The target is a protein from Actinomycetota annotated as containing a Rieske [2Fe-2S] domain, and the sequence used may cover only one of its domains.

Target sequence: MPTTDDIVRELMDREQLKELRAKYFRCLDLRDHEGFRSVFTEDAVLEVPEVDLILRGHEEIADKVLASLTGAVSAHHGHTHELAITGPDTATGIWAMQDIVEWPPTASGERIGITGVGHYHDEYLKQDGQWRIAKVRLVRIRVQSLSDL

The starting binder was a helical miniprotein of 94 residues: GYARRRRHLIVNLRFARERLQGIRRKVERDEFTRSNEMAVRMLKLWLRALRSQFAEVLRNPALRALHEALSRLAEELKNEIAIRKVERARRRGQ

Backbone model:
């Protein structure tokens, strides 16, 4: 039987994981490089199978993901999570997501950007009392160019 | 500043080059996937965004030439993939 302390610990872990994921989105959309890098473990992996992309390590993830958004306005949102504490220092999560990334239009007024829907599949590790993301797999159901809308 | 924006462009152009060269190798081997086709479409969009956003940095001839070469490569890969998809469909129809 789980103790009261075990129950409280699980509830706190779940809240901390929600905050971690919120920090991911905020730092991403604000181009906060230090904050964004800090949500990952050192050897984290980010995968986007839709476009056959794999990035390895928190430095490469932060450098390339944030550079790719330079000059854009973006909103990355996650919802309706399914979190599981799988061990004292391990957890997983699934987050429904939607995003928009938009650059200023061309001189002729053509929109440049994308909007998408899908799910983040996360693996988490607790390191030195801090939850971090060890793996992100972004599985997009659909991505549309803003010029098609 | 200008120096920071130039570093960002260079990082993005190197990343785009790495992605396009990898996809080109798969296309040459007839090993490309729907994911690679989608990646080319997204890279084309991204290269257009870079041209718009870094116009002042792209006054540098070497950076402009690199951006133009990558844009041509992306267009070529889009077209080559389209041709090979038709060829694959014909073979499957047999």
């Amino acid at each position: 039987m789980p103790t009261t302390d075990d129950i409280v610990r699980e509830l706190m872990d779940r809240e901390q994981l929600k905050e971690l994921r919120a920090k991911y989105f905020r730092c991403l959309d604000l181009r906060d490089h230090e904050g964004f890098r800090s949500v990952f473990t050192e050897d984290a992996v980010l995968e986007v199978p839709e476009v056959d992309l794999i990035l390895r390590g928190h430095e490469e993830i932060a450098d390339k993901v944030l550079a790719s958004l330079t000059g854009a306005v973006s909103a990355h949102h996650g919802h309706t999570h399914e979190l599981a504490i799988t061990g004292p220092d391990t957890a997983t999560g699934i987050w429904a997501m939607q995003d928009i990334v938009e650059w200023p239009p061309t001189a002729s007024g053509e929109r440049i950007g994308i909007t998408g829907v899908g799910h983040y599949h996360d693996e988490y590790l607790k390191q030195d009392g801090q939850w971090r993301i060890a793996k992100v797999r972004l599985v997009r159901i659909r991505v549309q160019s803003l010029s098609d809308l | 500043g200008y120096a920071r924006r130039r570093r960002h462009l260079i990082v993005n152009l190197r990343f785009a080059r790495e992605r396009l060269q990898g996809i080109r190798r798969k296309v040459e081997r007839d090993e490309f996937t729907r994911s690679n086709e989608m990646a080319v479409r997204m890279l084309k969009l991204w290269l257009r965004a870079l041209r718009s956003q870094f116009a002042e940095v792209l006054r540098n001839p070497a950076l402009r030439a690199l951006h133009e070469a990558l844009s041509r490569l992306a267009e070529e890969l889009k077209n080559e993939i389209a041709i090979r998809k038709v060829e694959r469909a014909r073979r499957r129809g047999q």

The site on the target took in a loop and strand from Pro49 to Leu55, a helix and loop from Asp63 to Gly71, and a patch including Trp103, Pro104, Glu110 and Ile114. The binder met it with its first and second helices. All structures were modelled, and every verdict on binding came from a computed assessment of the interface, with nothing measured.

## Design 1: position 11

Isoleucine in place of Val11 left the prediction essentially unchanged. On the binder's first helix, either side chain only grazed the target's Ala67, so the extra carbon seemed to add little. The starting design remained the baseline.

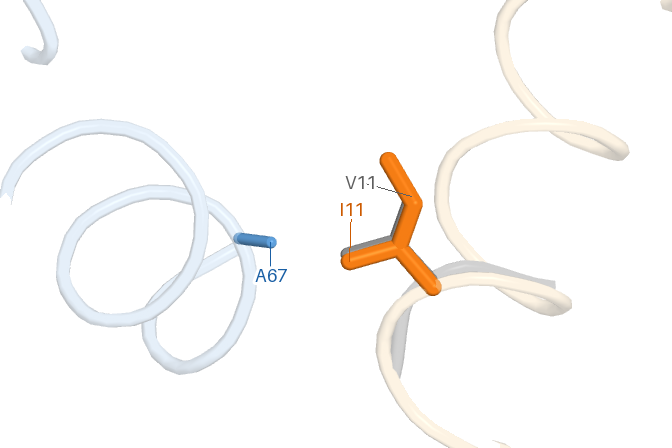
Isoleucine in place of Val11 beside Ala67, with the old side chain gray, the new one orange and target residues blue. Each close-up shows one of several predicted models, with close polar atoms joined by dashes; the description keeps to bonds found in a majority of the models.

## Design 2: position 35

Aspartate in place of Ser35 was predicted to destabilize the complex severely, and was dropped. The serine, on the second helix, had hydrogen-bonded to the target backbone at Pro49 and Glu50 and rested against Val51. The variant could not be placed reliably. Aspartate cannot donate a hydrogen bond as a hydroxyl does, and the target's acidic Glu50 and Asp52 probably repelled it.

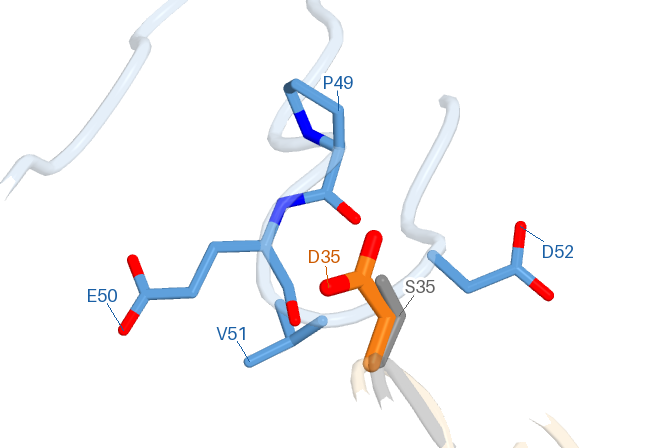
Aspartate in place of Ser35, laid onto the earlier pose, with the target's Pro49 to Asp52.

## Design 3: positions 15 and 48

With methionine in place of both Phe15 and Arg48, the design came out behind in the prediction and was set aside. Phe15 had covered the target's Leu53, Leu55 and Lys64, whereas the slimmer methionine missed Leu55. At binder position 48, a salt bridge to the target's Glu110 gave way to glancing contact. Elsewhere, the binder's Glu18 and Asn36 lost polar links and Ser35 lost some packing. Either change could have been responsible.

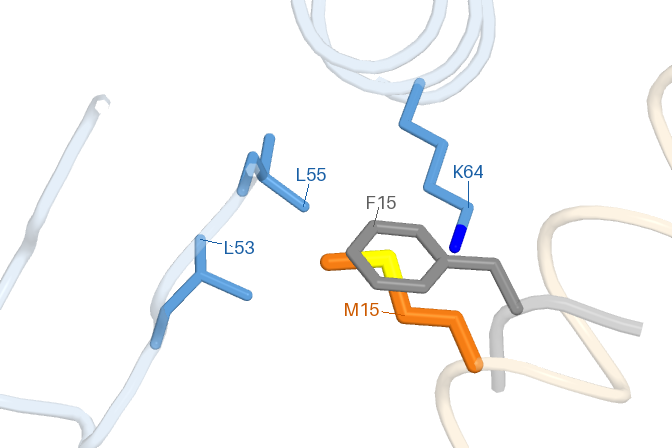
Methionine in place of Phe15, with the target's Leu53, Leu55 and Lys64.

## Design 4: position 46

Phenylalanine in place of Trp46 brought a large predicted loss, so tryptophan stayed. From the second helix it had lain against the target's Ser68 and hydrogen-bonded to that residue's backbone. Phenylalanine is smaller and lacks the indole NH, which may explain why no dependable binding arrangement emerged.

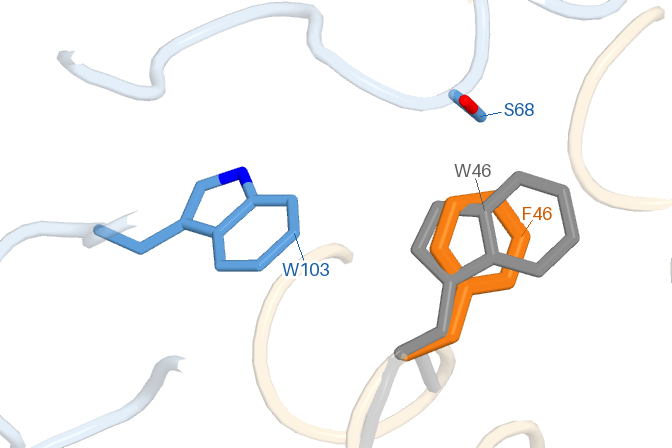
Phenylalanine in place of Trp46, laid onto the earlier pose, with the target's Ser68 and Trp103.

## Design 5: position 53

Asparagine in place of Gln53 was predicted to stabilize the complex, and this design became the baseline. Glutamine, on the second helix, had leaned on the target's Gly71, Trp103 and Pro104. Asparagine kept the Trp103 contact and hydrogen-bonded to the backbone of Thr70, while the binder's neighboring Ser52 gained hydrogen bonds to the target backbone at Pro104 and Pro105. The shorter amide apparently fitted better between these loops.

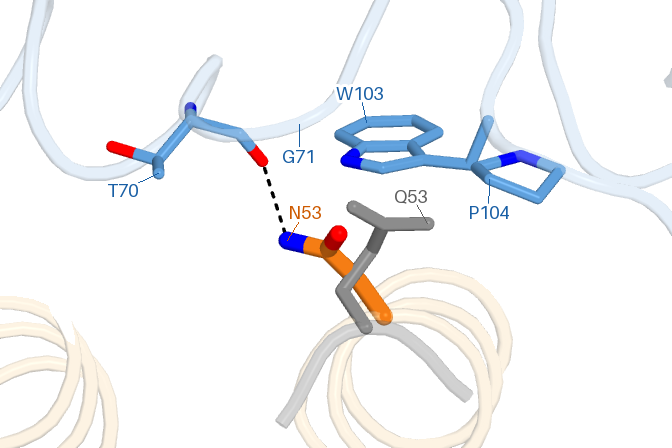
Asparagine in place of Gln53, with the target's Thr70, Gly71, Trp103 and Pro104.

## Design 6: positions 39 and 54

Aspartate in place of Ala39, together with serine in place of Phe54, came out far behind in the prediction, and neither was kept. Both sat on the second helix. Alanine had nestled against the target's Val51, but aspartate put a negative charge near Glu50. Serine lost the phenylalanine's contact with the target's Thr70. The binder shifted, giving up the contacts of Arg19 with the target's Val51 and Leu53, and of Lys26 with Asp52. Repulsion and lost packing were both plausible causes.

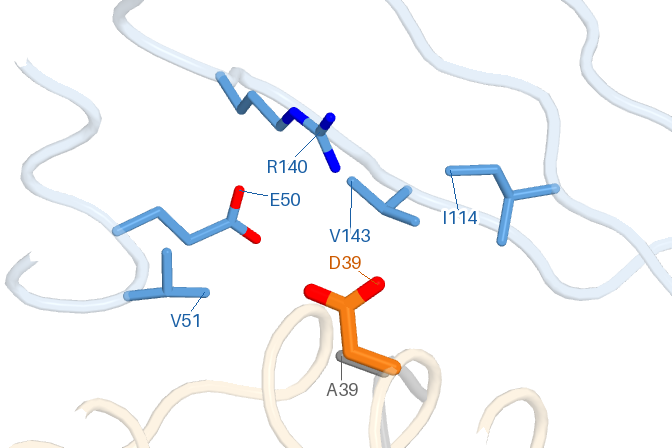
Aspartate in place of Ala39, the old binder laid onto the new pose, with target residues including Glu50 and Val51.

## Design 7: positions 48 and 49

Histidine in place of Arg48 and methionine in place of Ala49 were together predicted to destabilize the complex greatly, and were discarded. The model found no trustworthy placement. Shorter and mostly neutral, histidine was unlikely to preserve the salt bridge to the target's Glu110, and methionine may have crowded the target's Trp103, where alanine had fitted. Their effects could not be separated.

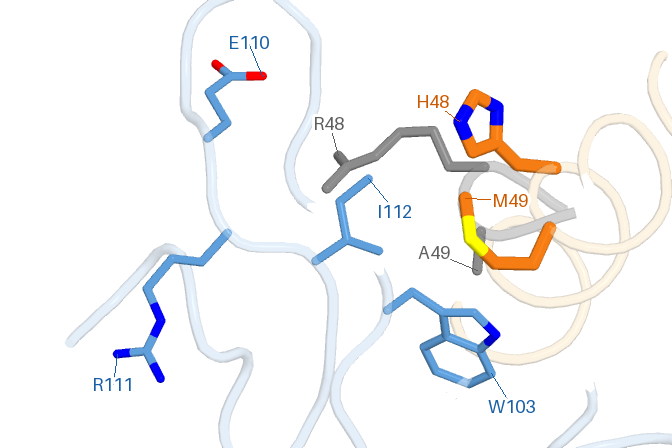
Histidine in place of Arg48 and methionine in place of Ala49, with the target's Trp103 and Glu110 to Ile112.

## Design 8: position 53

Aspartate in place of Asn53 produced a steep predicted loss, and asparagine was retained. The variant's position on the target was uncertain. These side chains are nearly the same shape, which suggests that the amide's ability to donate a hydrogen bond to the target's Thr70 backbone mattered, or that a charge beside its Trp103 was poorly tolerated.

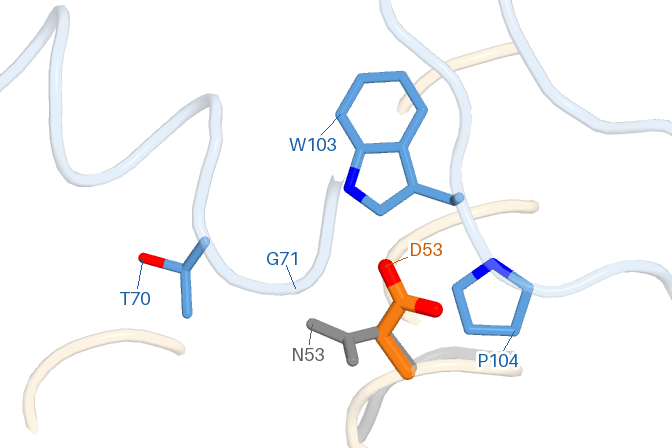
Aspartate in place of Asn53, laid onto the earlier pose, with the target's Thr70, Gly71, Trp103 and Pro104.

## Design 9: position 19

Lysine in place of Arg19 came out far behind in the prediction, leaving the baseline as it was. From the first helix, arginine had hydrogen-bonded to the target's Val51 backbone and lain against Leu53. Lysine kept the charge yet yielded no reliable complex, so the reach and flat shape of the guanidinium group probably counted.

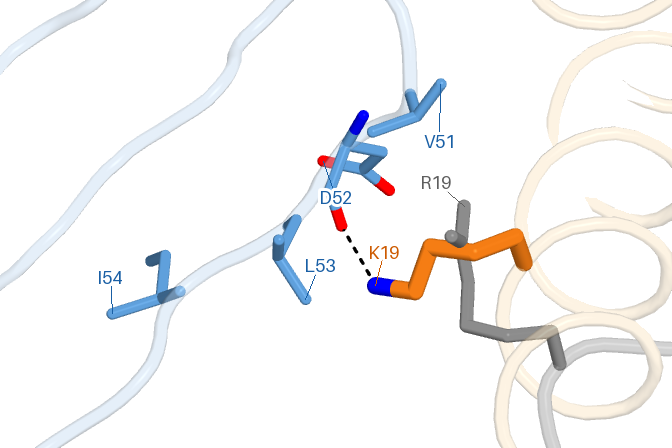
Lysine in place of Arg19, with the target's Val51 to Ile54.

## Design 10: positions 35 and 48

A large predicted loss followed from leucine in place of Ser35 combined with phenylalanine in place of Arg48, and the pair was dropped. No convincing arrangement was found. Leucine could not reproduce the serine's hydrogen bonds to the target's Pro49 and Glu50 backbone, nor phenylalanine the salt bridge to Glu110. Either absence may have sufficed.

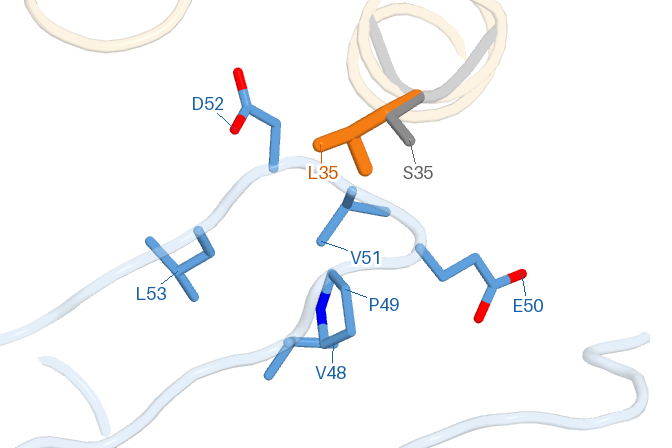
Leucine in place of Ser35, laid onto the earlier pose, with the target's Val48 to Leu53.

## Design 11: positions 11 and 18

Threonine in place of Val11, with aspartate in place of Glu18, was predicted to destabilize the complex and was not adopted. Threonine brushed the target's Ala67 much as valine had. The shorter aspartate lost the salt bridge to the target's Lys64, making it the likelier cause, though it was not tested alone. The binder's Ser52 also lost its hydrogen bond to the target's Pro105.

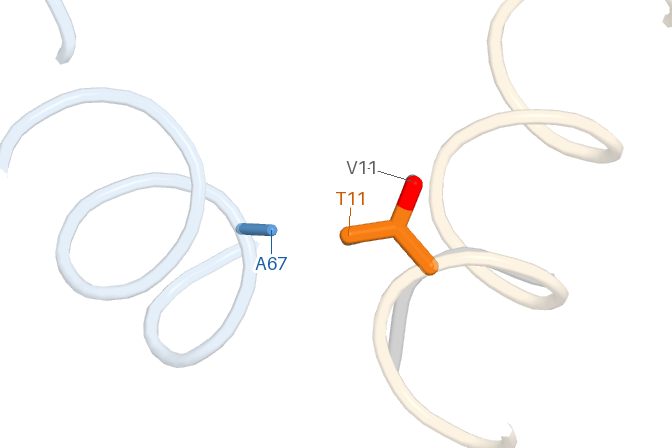
Threonine in place of Val11, with the target's Ala67.

## Design 12: position 38

Tryptophan in place of Met38 gave a large predicted loss, so methionine stayed. It had rested on the target's Glu50 and Val51, while tryptophan touched Glu50 and Arg142 instead. The binder's Ser35 also slipped off Val51, and its Ser52 lost the bond to Pro105. The rigid ring may have been too bulky for the second helix to sit properly.

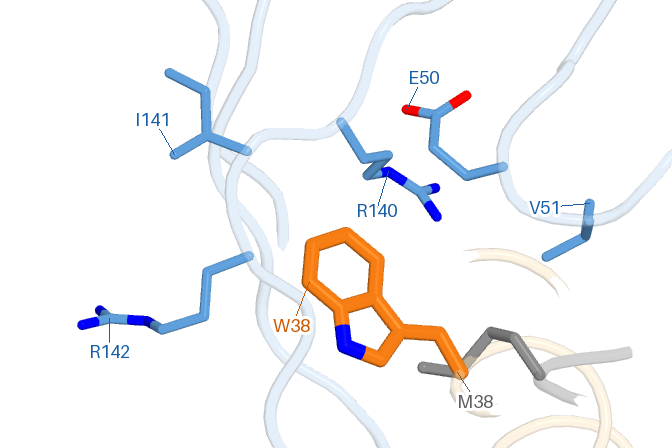
Tryptophan in place of Met38, with the target's Glu50, Val51 and Arg140 to Arg142.

## Design 13: positions 8 and 11

Aspartate in place of His8, plus isoleucine in place of Val11, came out ahead in the prediction, and both entered the baseline. On the first helix, aspartate hydrogen-bonded to the target's Thr70 as histidine had, and isoleucine now sat firmly against Ala67. Isoleucine alone had made no difference on the starting design, so the gain may have depended on aspartate or on the combination.

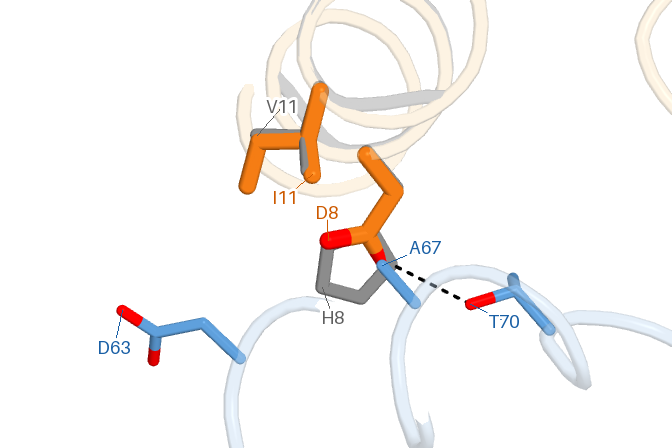
Aspartate in place of His8 and isoleucine in place of Val11, with the target's Asp63, Ala67 and Thr70.

## Design 14: position 57

Leucine in place of Val57 brought a predicted gain and was carried into the baseline. Neither residue touched the target consistently, and the binder's Leu45 lost contact with the target's Ile112 and Gly113, so the contacts did not explain the result. Leucine generally suits helices better than valine and might have steadied the second helix.

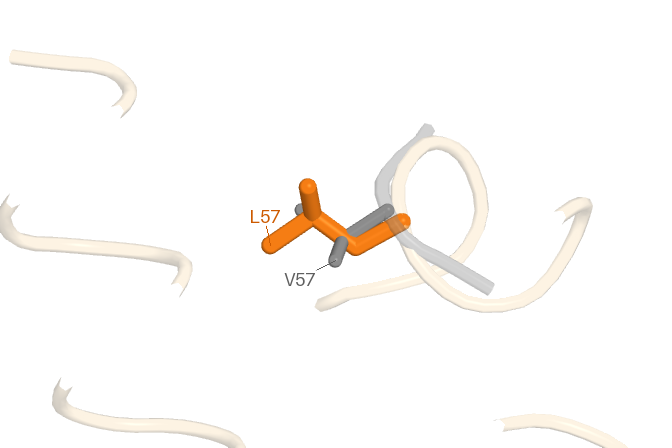
Leucine in place of Val57, with no target residue close enough to be drawn.

## Design 15: position 51

With glutamate in place of Arg51, the prediction stayed about level, and the baseline stood. Neither side chain engaged the target steadily, which probably explains the tolerance of a reversed charge. Elsewhere, the binder's Met42 gained contact with the target's Ile114, its Asn53 lost contact with Trp103, and its Glu18 came near the target's like-charged Glu60.

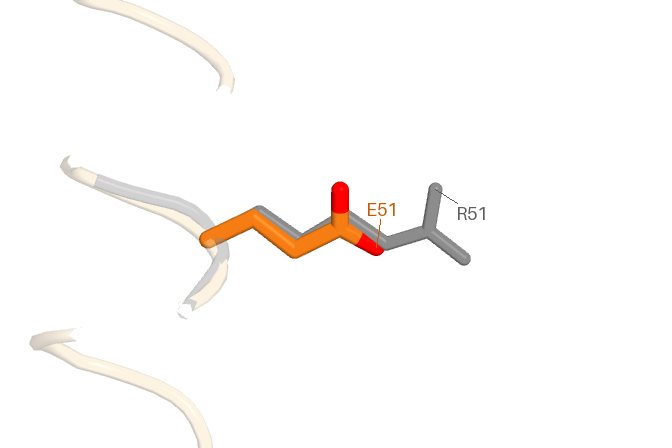
Glutamate in place of Arg51, with no target residue close enough to be drawn.

## What the predictions favored

Design 14 was the best overall, combining Asp8, Ile11, Asn53 and Leu57. It came out far ahead of the start in the prediction, with a confidently modelled interface.

Final sequence: GYARRRRDLIINLRFARERLQGIRRKVERDEFTRSNEMAVRMLKLWLRALRSNFAELLRNPALRALHEALSRLAEELKNEIAIRKVERARRRGQ

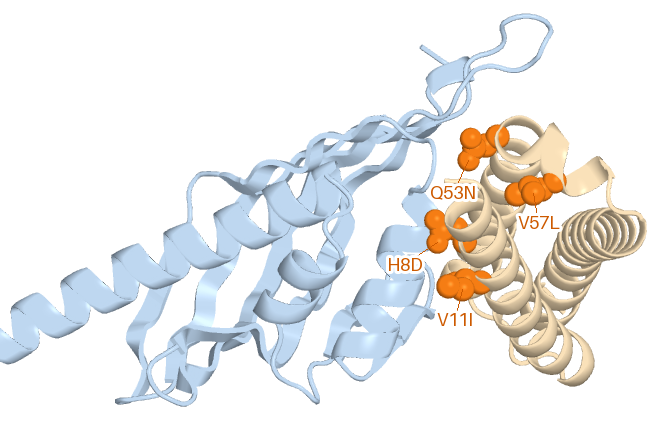
The final complex, with the target pale blue, the binder pale orange and side chains that differ from the start as orange spheres.

The predictions favored well-fitted hydrogen-bond donors facing the target's backbone: arginine at binder position 19 for Val51, serine at 35 for Pro49 and Glu50, tryptophan at 46 for Ser68, and asparagine at 53 for Thr70. Even close substitutes at 19, 46 and 53 fared badly. Flexible methionine was preferred to tryptophan at 38, and leucine to valine at 57, away from the interface.

Evidence from paired changes was less certain. It favored long charged side chains at binder positions 18 and 48, glutamate for the target's Lys64 and arginine for its Glu110, along with phenylalanine at 15 and 54, small alanine at 39 and 49, and Asp8 with Ile11. The things to avoid, by these predictions, were negative charge near the target's Glu50 and Asp52 or at binder position 53, added bulk against the target's Val51 or Trp103, and the loss of a donor to its backbone.